A lysine on one of the target's helices sits at the middle of the binding site, between a hydrophobic patch and an aspartate. The target is a RidA family protein from Bacteroidota, and the binder is a helical minibinder of 67 residues. None of these designs has been made or assayed, so every structure and every effect on binding is a prediction.

Target sequence: MTRINHKNPENLFDPTPYAFCHSTHTMSPGRFIFISGQSGGQDLEHTLSNNFKTQVHYALINLKTVLDDNNLAPEDVLKITVLIVDHNEDKLKIWTEEMKEIWKNQKYPASTLIPVPRLALDNMLIEVDAIAFKAEK

Starting binder sequence: PTPEFKEKMLDIVESFVKHMSEATQEGLETGNLVNFKKDAKFYLSLFKDQVASLIEDYEEEYPEEFQ

Co-folded model of the target and the binder:
């Protein structure tokens, strides 16, 4: 039962310490799920912590909630786009550690991280956009 | 089973216990049951996915061990 495939060319640096892979692809019929950017909102009122790590935590919870709603697992995610307000390498470390906790099998999505000056709402520090695939059985 | 499979399974279990314990402690200290429910549902769902994935990968590589 094949979900999606991950490829890292031997002549490119190893991306797994940064919790991504160089490419993903599908080999079988299925459906693509396009997931709107998820914020670190903690509840239905969209409460946002001032703490970056806390917003990362809830953004990934919210992403997982959408995955669960579609009967998907983390390894079904093909691509992530991560938007981080005023990005720096300390924030990269936080993001990478949270990703590794979810993708423990190291089947990481392809990824682009984009530093931004601001997101849609005040105090919104991170947004996580994803594309996933569910193979037919 | 291989030492790698045992190590990965134990890591999944230990991480689950750690995170659920932390979520429970925070829920008891703050009384914020909305956040506790959200964290608990997340870690339960993640645990299910991680265990299923590890077993499926191992069974694909060593199908005769499941006879």
């Amino acid at each position: 039962m094949t979900r999606i495939n991950h490829k890292n060319p031997e002549n490119l640096f190893d991306p797994t310490p940064y919790a991504f892979c160089h490419s993903t692809h599908t080999m079988s019929p299925g459906r693509f799920i396009f997931i709107s950017g998820q914020s670190g909102g903690q509840d239905l009122e969209h409460t946002l912590s001032n703490n970056f790590k806390t917003q990362v935590h809830y953004a990934l919870i919210n992403l997982k909630t959408v995955l669960d709603d579609n009967n998907l697992a983390p390894e079904d995610v093909l691509k992530i786009t991560v938007l981080i307000v005023d990005h720096n390498e300390d924030k990269l470390k936080i993001w990478t550690e949270e990703m590794k906790e979810i993708w423990k099998n190291q089947k990481y999505p392809a990824s682009t991280l984009i530093p931004v000056p601001r997101l849609a709402l005040d105090n919104m520090l991170i947004e996580v956009d994803a594309i996933a695939f569910k193979a037919e059985k | 089973p291989t030492p790698e499979f045992k190590e990965k399974m134990l890591d999944i279990v230990e991480s689950f216990v750690k995170h659920m314990s932390e979520a429970t402690q925070e829920g008891l200290e703050t009384g914020n049951l909305v956040n506790f429910k959200k964290d608990a549902k997340f870690y339960l769902s993640l645990f299910k996915d991680q265990v299923a994935s590890l077993i499926e990968d191992y069974e694909e590589e060593y199908p005769e061990e499941f006879q």

That lysine is target Lys64, and the binder's second helix meets it with Phe42, Ser45 and Asp49. The same helix runs from target His57 and Tyr58 at one end of the site to Arg3 and Lys107 at the other. The binder's first helix reaches target Lys104 through Asp11 and Ser15. Each round makes substitutions in the parent sequence, the best binder so far, and is judged against it.

Round 1 makes Ile12Thr, and predicted affinity decreases. On the first helix, both side chains only graze target Lys104, while binder Lys38 loses its packing against target Gln42. The local contacts do not explain the decrease, though threonine may support the binder's own fold less well.

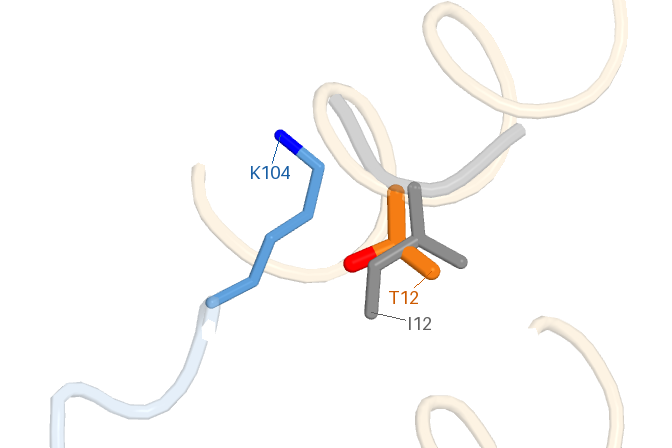
Ile12Thr beside target Lys104, with the old side chain in gray, the new one in orange and the target in blue. Dashes in these pictures mark polar contacts in a single prediction; the text counts only contacts that most of the models share.

In round 2, Phe42Tyr + Gln50Asp decreases predicted affinity. Tyrosine keeps the ring's contacts with target Ile61, Lys64 and Ile102 and adds His57. Aspartate, shorter and lacking glutamine's amide donor, loses the hydrogen bonds to the backbone of target Glu101 and Ile102. That loss is a plausible cause, but the two effects cannot be separated.

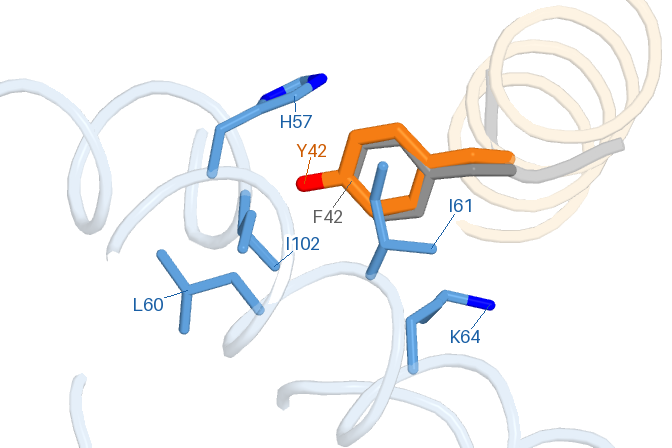
Phe42Tyr among target His57, Leu60, Ile61, Lys64 and Ile102.

Round 3 tries Glu56Asp, with predicted affinity essentially unchanged. The shorter acid, late in the second helix, gives up a salt bridge to target Arg3, which suggests that this pairing contributes little. The parent sequence stays as it is.

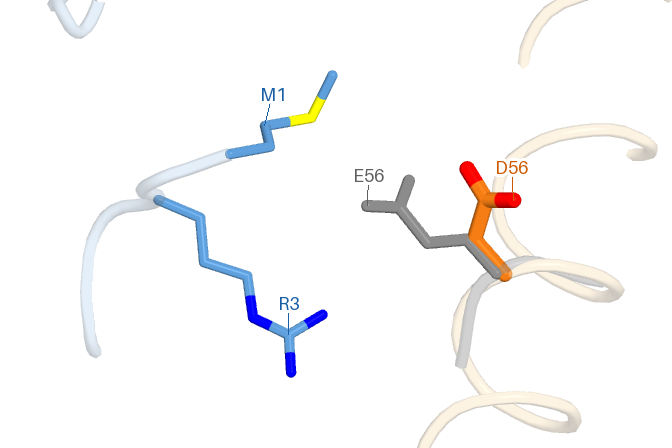
Glu56Asp near target Met1 and Arg3.

With Asp39Leu in round 4, predicted affinity increases. This second-helix position trades a hydrogen bond to target His57 for packing against Tyr58. Nearby, binder Asn35 gains a hydrogen bond to target Tyr58, and binder Tyr43 gains one to His57. An uncharged side chain that can lie against a ring probably suits this aromatic patch better than a carboxylate does. Leu39 enters the parent sequence.

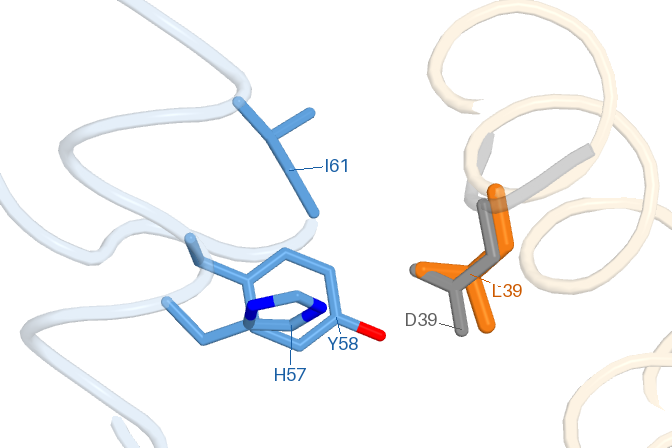
Asp39Leu with target His57, Tyr58 and Ile61.

Round 5, Asn35Gly, leaves predicted affinity about level. Glycine removes the newly formed hydrogen bond to target Tyr58, so that bond is unlikely to be the main source of the previous gain. The parent sequence keeps Asn35.

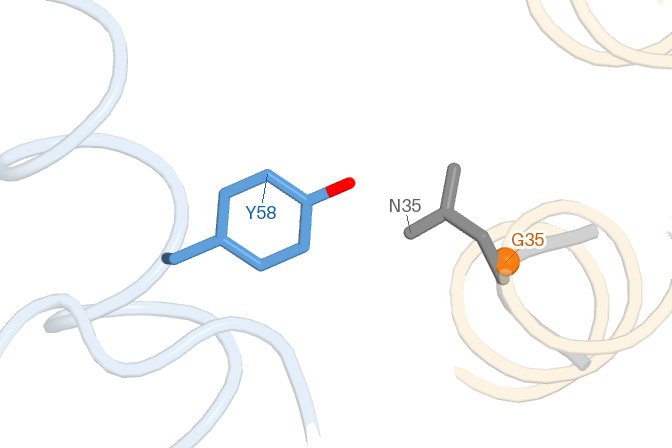
Asn35Gly next to target Tyr58.

Phe42Met follows in round 6, and predicted affinity decreases. Methionine still touches target Ile61 and Lys64 but not Ile102, and binder Lys38 comes away from Ile61. A flexible chain seems to span the two target isoleucines less well than a broad, rigid ring.

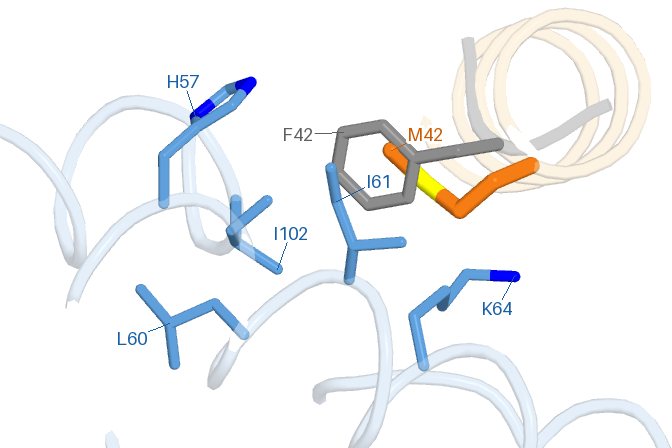
Phe42Met surrounded by target His57, Leu60, Ile61, Lys64 and Ile102.

Round 7 introduces Ser53Gly, and predicted affinity holds roughly steady. Serine's hydrogen bond to target Asn105 disappears, leaving only a faint contact with Glu75. The bond appears dispensable, perhaps because water can replace it. Ser53 stays in the parent sequence.

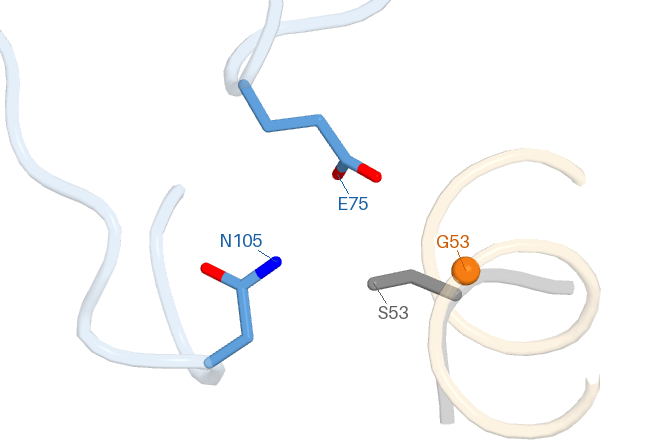
Ser53Gly beside target Glu75 and Asn105.

For Phe42Arg, round 8 returns a large decrease in predicted affinity. Arginine forms a hydrogen bond to target Thr65 and a salt bridge to Asp68, but abandons Ile102, and binder Lys38 again leaves target Ile61. The new polar contacts apparently cannot repay the lost packing and the cost of bringing a charge onto a hydrophobic patch beside target Lys64.

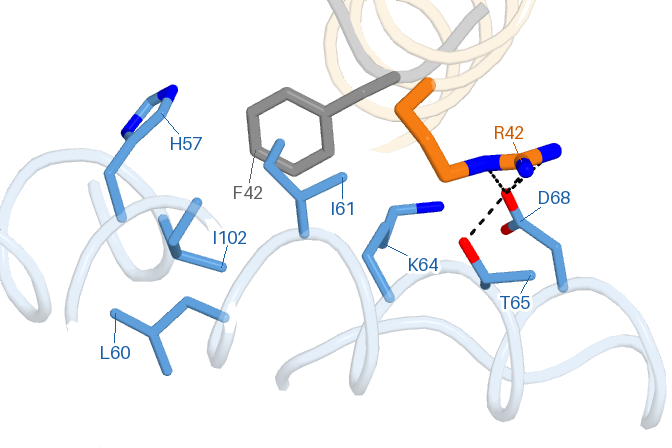
Phe42Arg with target residues including Ile61, Lys64, Thr65, Asp68 and Ile102.

Round 9 makes Ser53Leu, which decreases predicted affinity. Leucine rests against target Glu75 and Asn105 in place of serine's hydrogen bond. Since glycine loses the same bond without clear cost, the likelier problem is a bulky, nonpolar group against these polar loop residues.

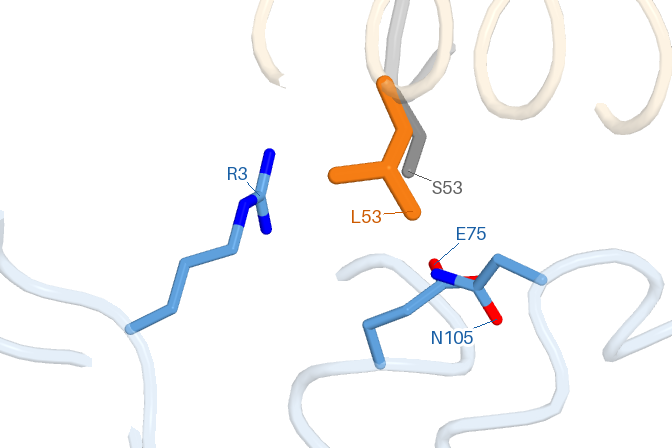
Ser53Leu near target Arg3, Glu75 and Asn105.

Round 10 combines Leu39His + Glu56Gln, and predicted affinity increases. Histidine keeps leucine's contact with target Tyr58, extends the packing to His57 and Ile61, and hydrogen-bonds to His57. Binder Gln56 lies against target Arg3, as the glutamate does in the parent sequence. Meanwhile, binder Tyr43 loses its hydrogen bond to target His57, and binder Lys38 loses those to target Gln42 and Asn62. A ring that both packs and hydrogen-bonds could explain the gain, but neither substitution is tested alone. Both join the parent sequence.

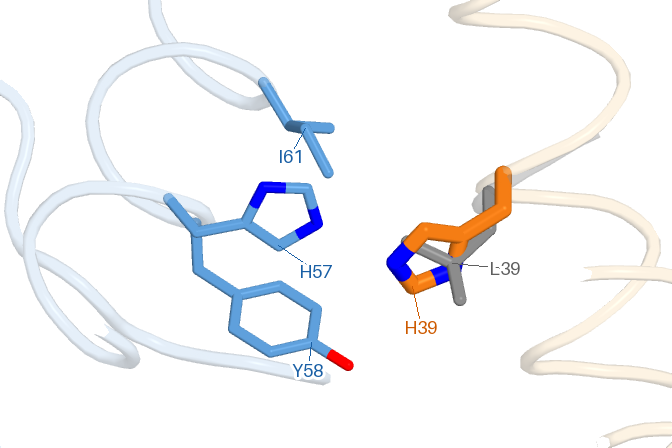
Leu39His with target His57, Tyr58 and Ile61.

In round 11, Leu46Glu brings a decrease in predicted affinity. From the middle of the second helix, either side chain touches target Ile102. The contact survives, so the penalty probably comes from placing a carboxylate against a nonpolar surface with no salt bridge to compensate.

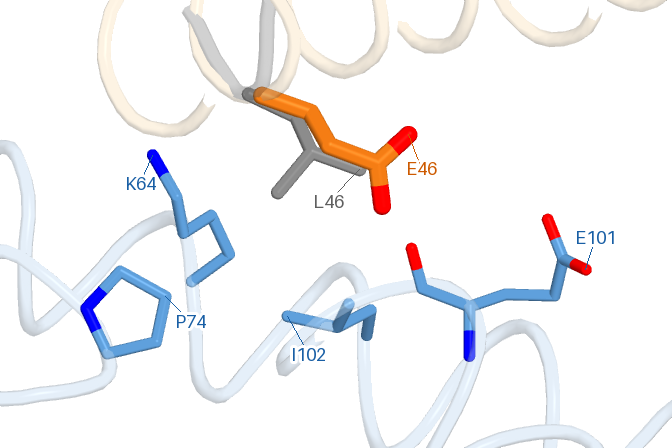
Leu46Glu among target Lys64, Pro74, Glu101 and Ile102.

Round 12 tries Leu46Tyr, and predicted affinity decreases sharply. Tyrosine lies against target Glu101 and Ile102 and hydrogen-bonds to their backbone, while binder Gln50 loses its bonds to the same stretch. Binder Ser15 also lets go of target Lys104. The larger ring seems to win its contacts by displacing a better-placed neighbor.

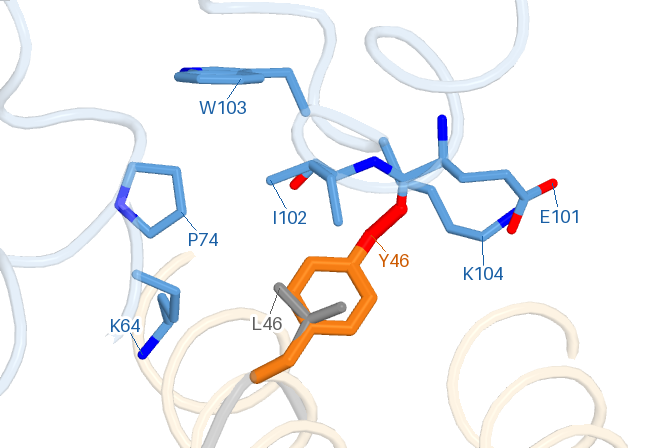
Leu46Tyr with target Lys64, Pro74, Glu101, Ile102, Trp103 and Lys104.

Ser15Tyr + Glu60Asn, in round 13, decreases predicted affinity. On the first helix, tyrosine replaces a hydrogen bond to target Lys104 with packing against Glu101 and Lys104. On the second, asparagine loses the salt bridge to target Arg3, and binder Gln56 also parts from that arginine. Either polar loss could be responsible.

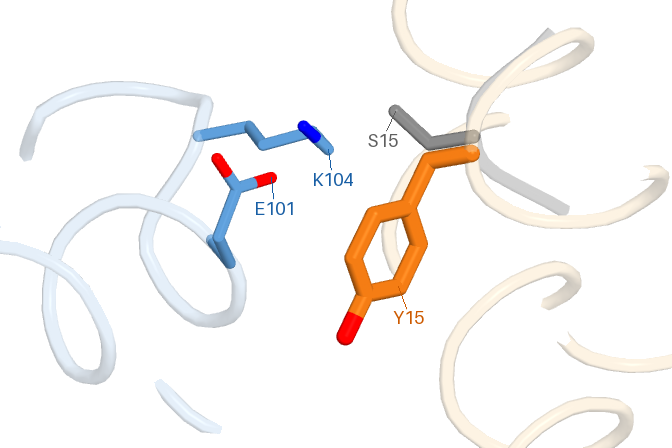
Ser15Tyr beside target Glu101 and Lys104.

Round 14 makes His19Gly, with no appreciable change in predicted affinity. This first-helix position stops touching target Glu101, while hydrogen bonds appear from binder Lys38 to target Asn62 and from binder Ser53 to target Arg3. The histidine's contact may be minor, or offset by these gains. The substitution is not carried forward.

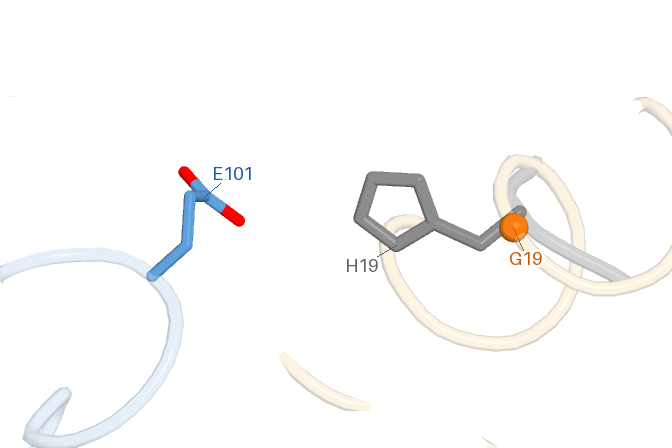
His19Gly next to target Glu101.

With Gln50Glu + Glu60Trp in round 15, predicted affinity decreases. Binder Glu50 gains a salt bridge to target Lys104, but binder Asp11 loses its own, and glutamine's bonds to the backbone of target Glu101 and Ile102 vanish. Tryptophan gives up the salt bridge to target Arg3 and finds no stable partner. As in round 2, an acid at position 50 fails to reproduce the amide's bonds, though its share of the decrease is unknown.

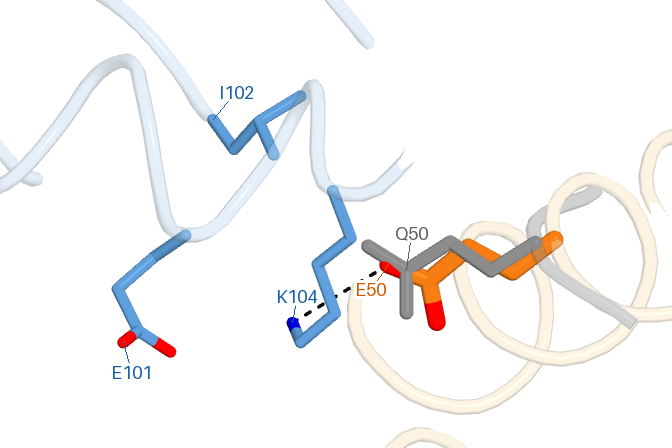
Gln50Glu with target Glu101, Ile102 and Lys104.

Round 16 pairs Tyr43His + Asp49Gly, and predicted affinity decreases steeply. Position 43 loses only a marginal contact with target His57. Glycine removes the salt bridge to target Lys64 and the packing against Ala73 and Pro74, and it may loosen the helix. Farther along, binder Gln56, Asp57 and Glu60 all disengage from target Arg3. The contacts point toward position 49, without isolating it.

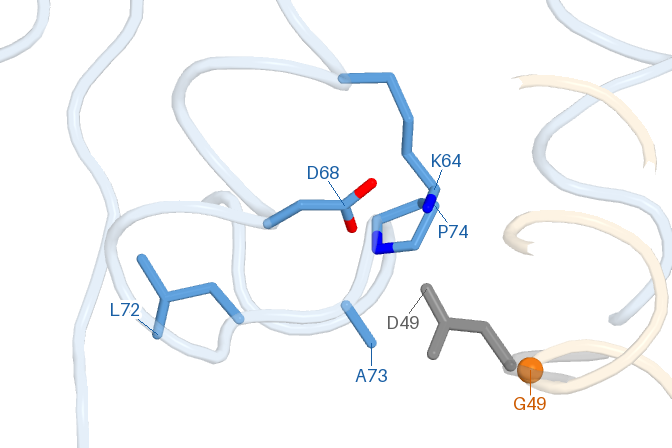
Asp49Gly among target Lys64, Asp68, Leu72, Ala73 and Pro74.

In round 17 the substitutions are Asp11Glu + Lys38Glu, and predicted affinity decreases. Binder Glu11 preserves the salt bridge to target Lys104, but binder Ser15 loses its hydrogen bond there. At position 38, glutamate keeps contact with target Ile61 and loses Tyr58, perhaps because it has less hydrocarbon length than lysine. Either change may contribute.

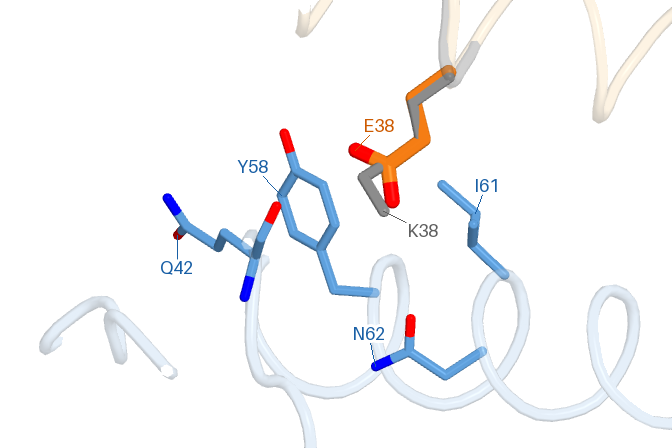
Lys38Glu near target Gln42, Tyr58, Ile61 and Asn62.

Round 18, Phe42Ile + Ser53Arg, gives a large decrease in predicted affinity. Isoleucine touches target Thr65 in place of Ile102, and binder Lys38 leaves target Tyr58 and Ile61. Arginine forms a salt bridge with target Glu75 but also approaches the positive charge of Lys107. Both could hurt, given the earlier results for losing the ring at 42 and adding bulk at 53.

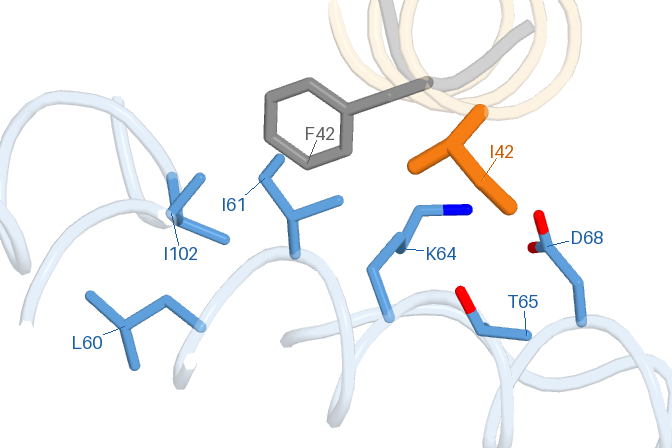
Phe42Ile with target Leu60, Ile61, Lys64, Thr65, Asp68 and Ile102.

Round 19 tries Asp11Glu + Asp49Glu, and predicted affinity decreases. The longer acids keep their respective salt bridges to target Lys104 and Lys64. However, binder Glu49 loses contact with target Pro74 while remaining near the like-charged Asp68. The bond from binder Ser15 to target Lys104 breaks, as in the other round containing Asp11Glu. Side-chain length seems to matter at one or both positions.

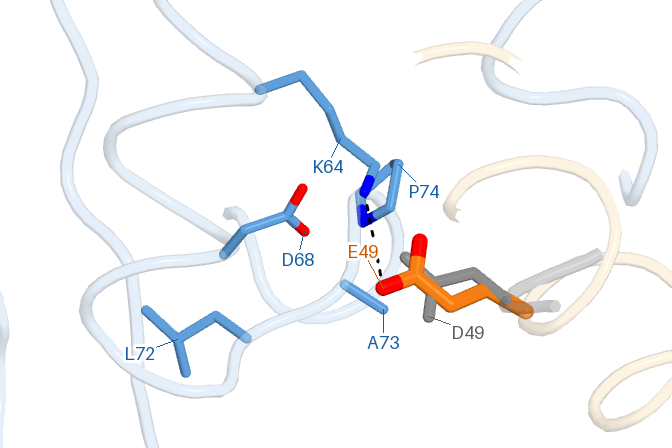
Asp49Glu among target Lys64, Asp68, Leu72, Ala73 and Pro74.

The best design overall is the one from round 10, which differs from the start by Asp39His + Glu56Gln. Its predicted affinity is higher than that of the starting binder, and its interface is modelled with confidence.

Final binder sequence: PTPEFKEKMLDIVESFVKHMSEATQEGLETGNLVNFKKHAKFYLSLFKDQVASLIQDYEEEYPEEFQ

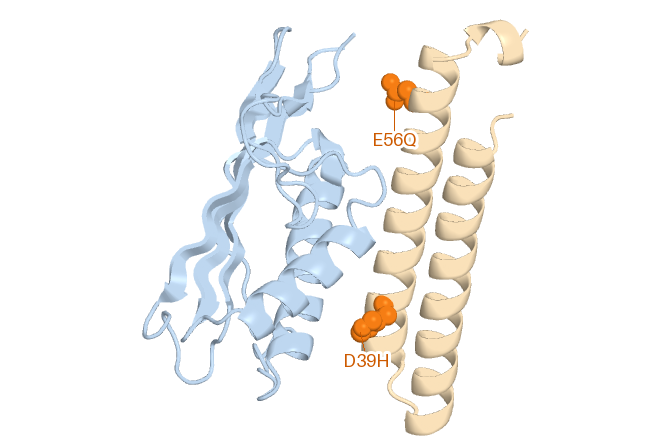
The whole final complex, with the target in pale blue, the binder in pale orange and the side chains that differ from the start as orange spheres.

Against this target, the predictions favor a helix with a closely fitted hydrophobic center: binder Phe42 spanning target Ile61, Lys64 and Ile102, and binder Leu46 resting on Ile102. Methionine or arginine at 42 and glutamate or tyrosine at 46 are disfavored, even when they add polar contacts. At binder position 39, the preference is for an uncharged side chain that packs against target Tyr58. Leucine improves on aspartate, and the best design has a histidine that also hydrogen-bonds to target His57.

Around that center, the evidence comes from paired substitutions and is less certain. It favors keeping the binder's short Asp49 at target Lys64, its Gln50 amide on the backbone of target Glu101 and Ile102, and its Asp11 and Ser15 at target Lys104. Binder Lys38 along target Tyr58 and Ile61, and binder Glu60 at target Arg3, also appear worth retaining.

At the margins, the predictions favor a small residue at binder position 53 and isoleucine over threonine at 12, while positions 19, 35 and 56 can each lose a contact with little effect. The changes to avoid are charge on the hydrophobic patch, extra bulk at 46 or 53, and new contacts gained at the expense of those around target Ile102.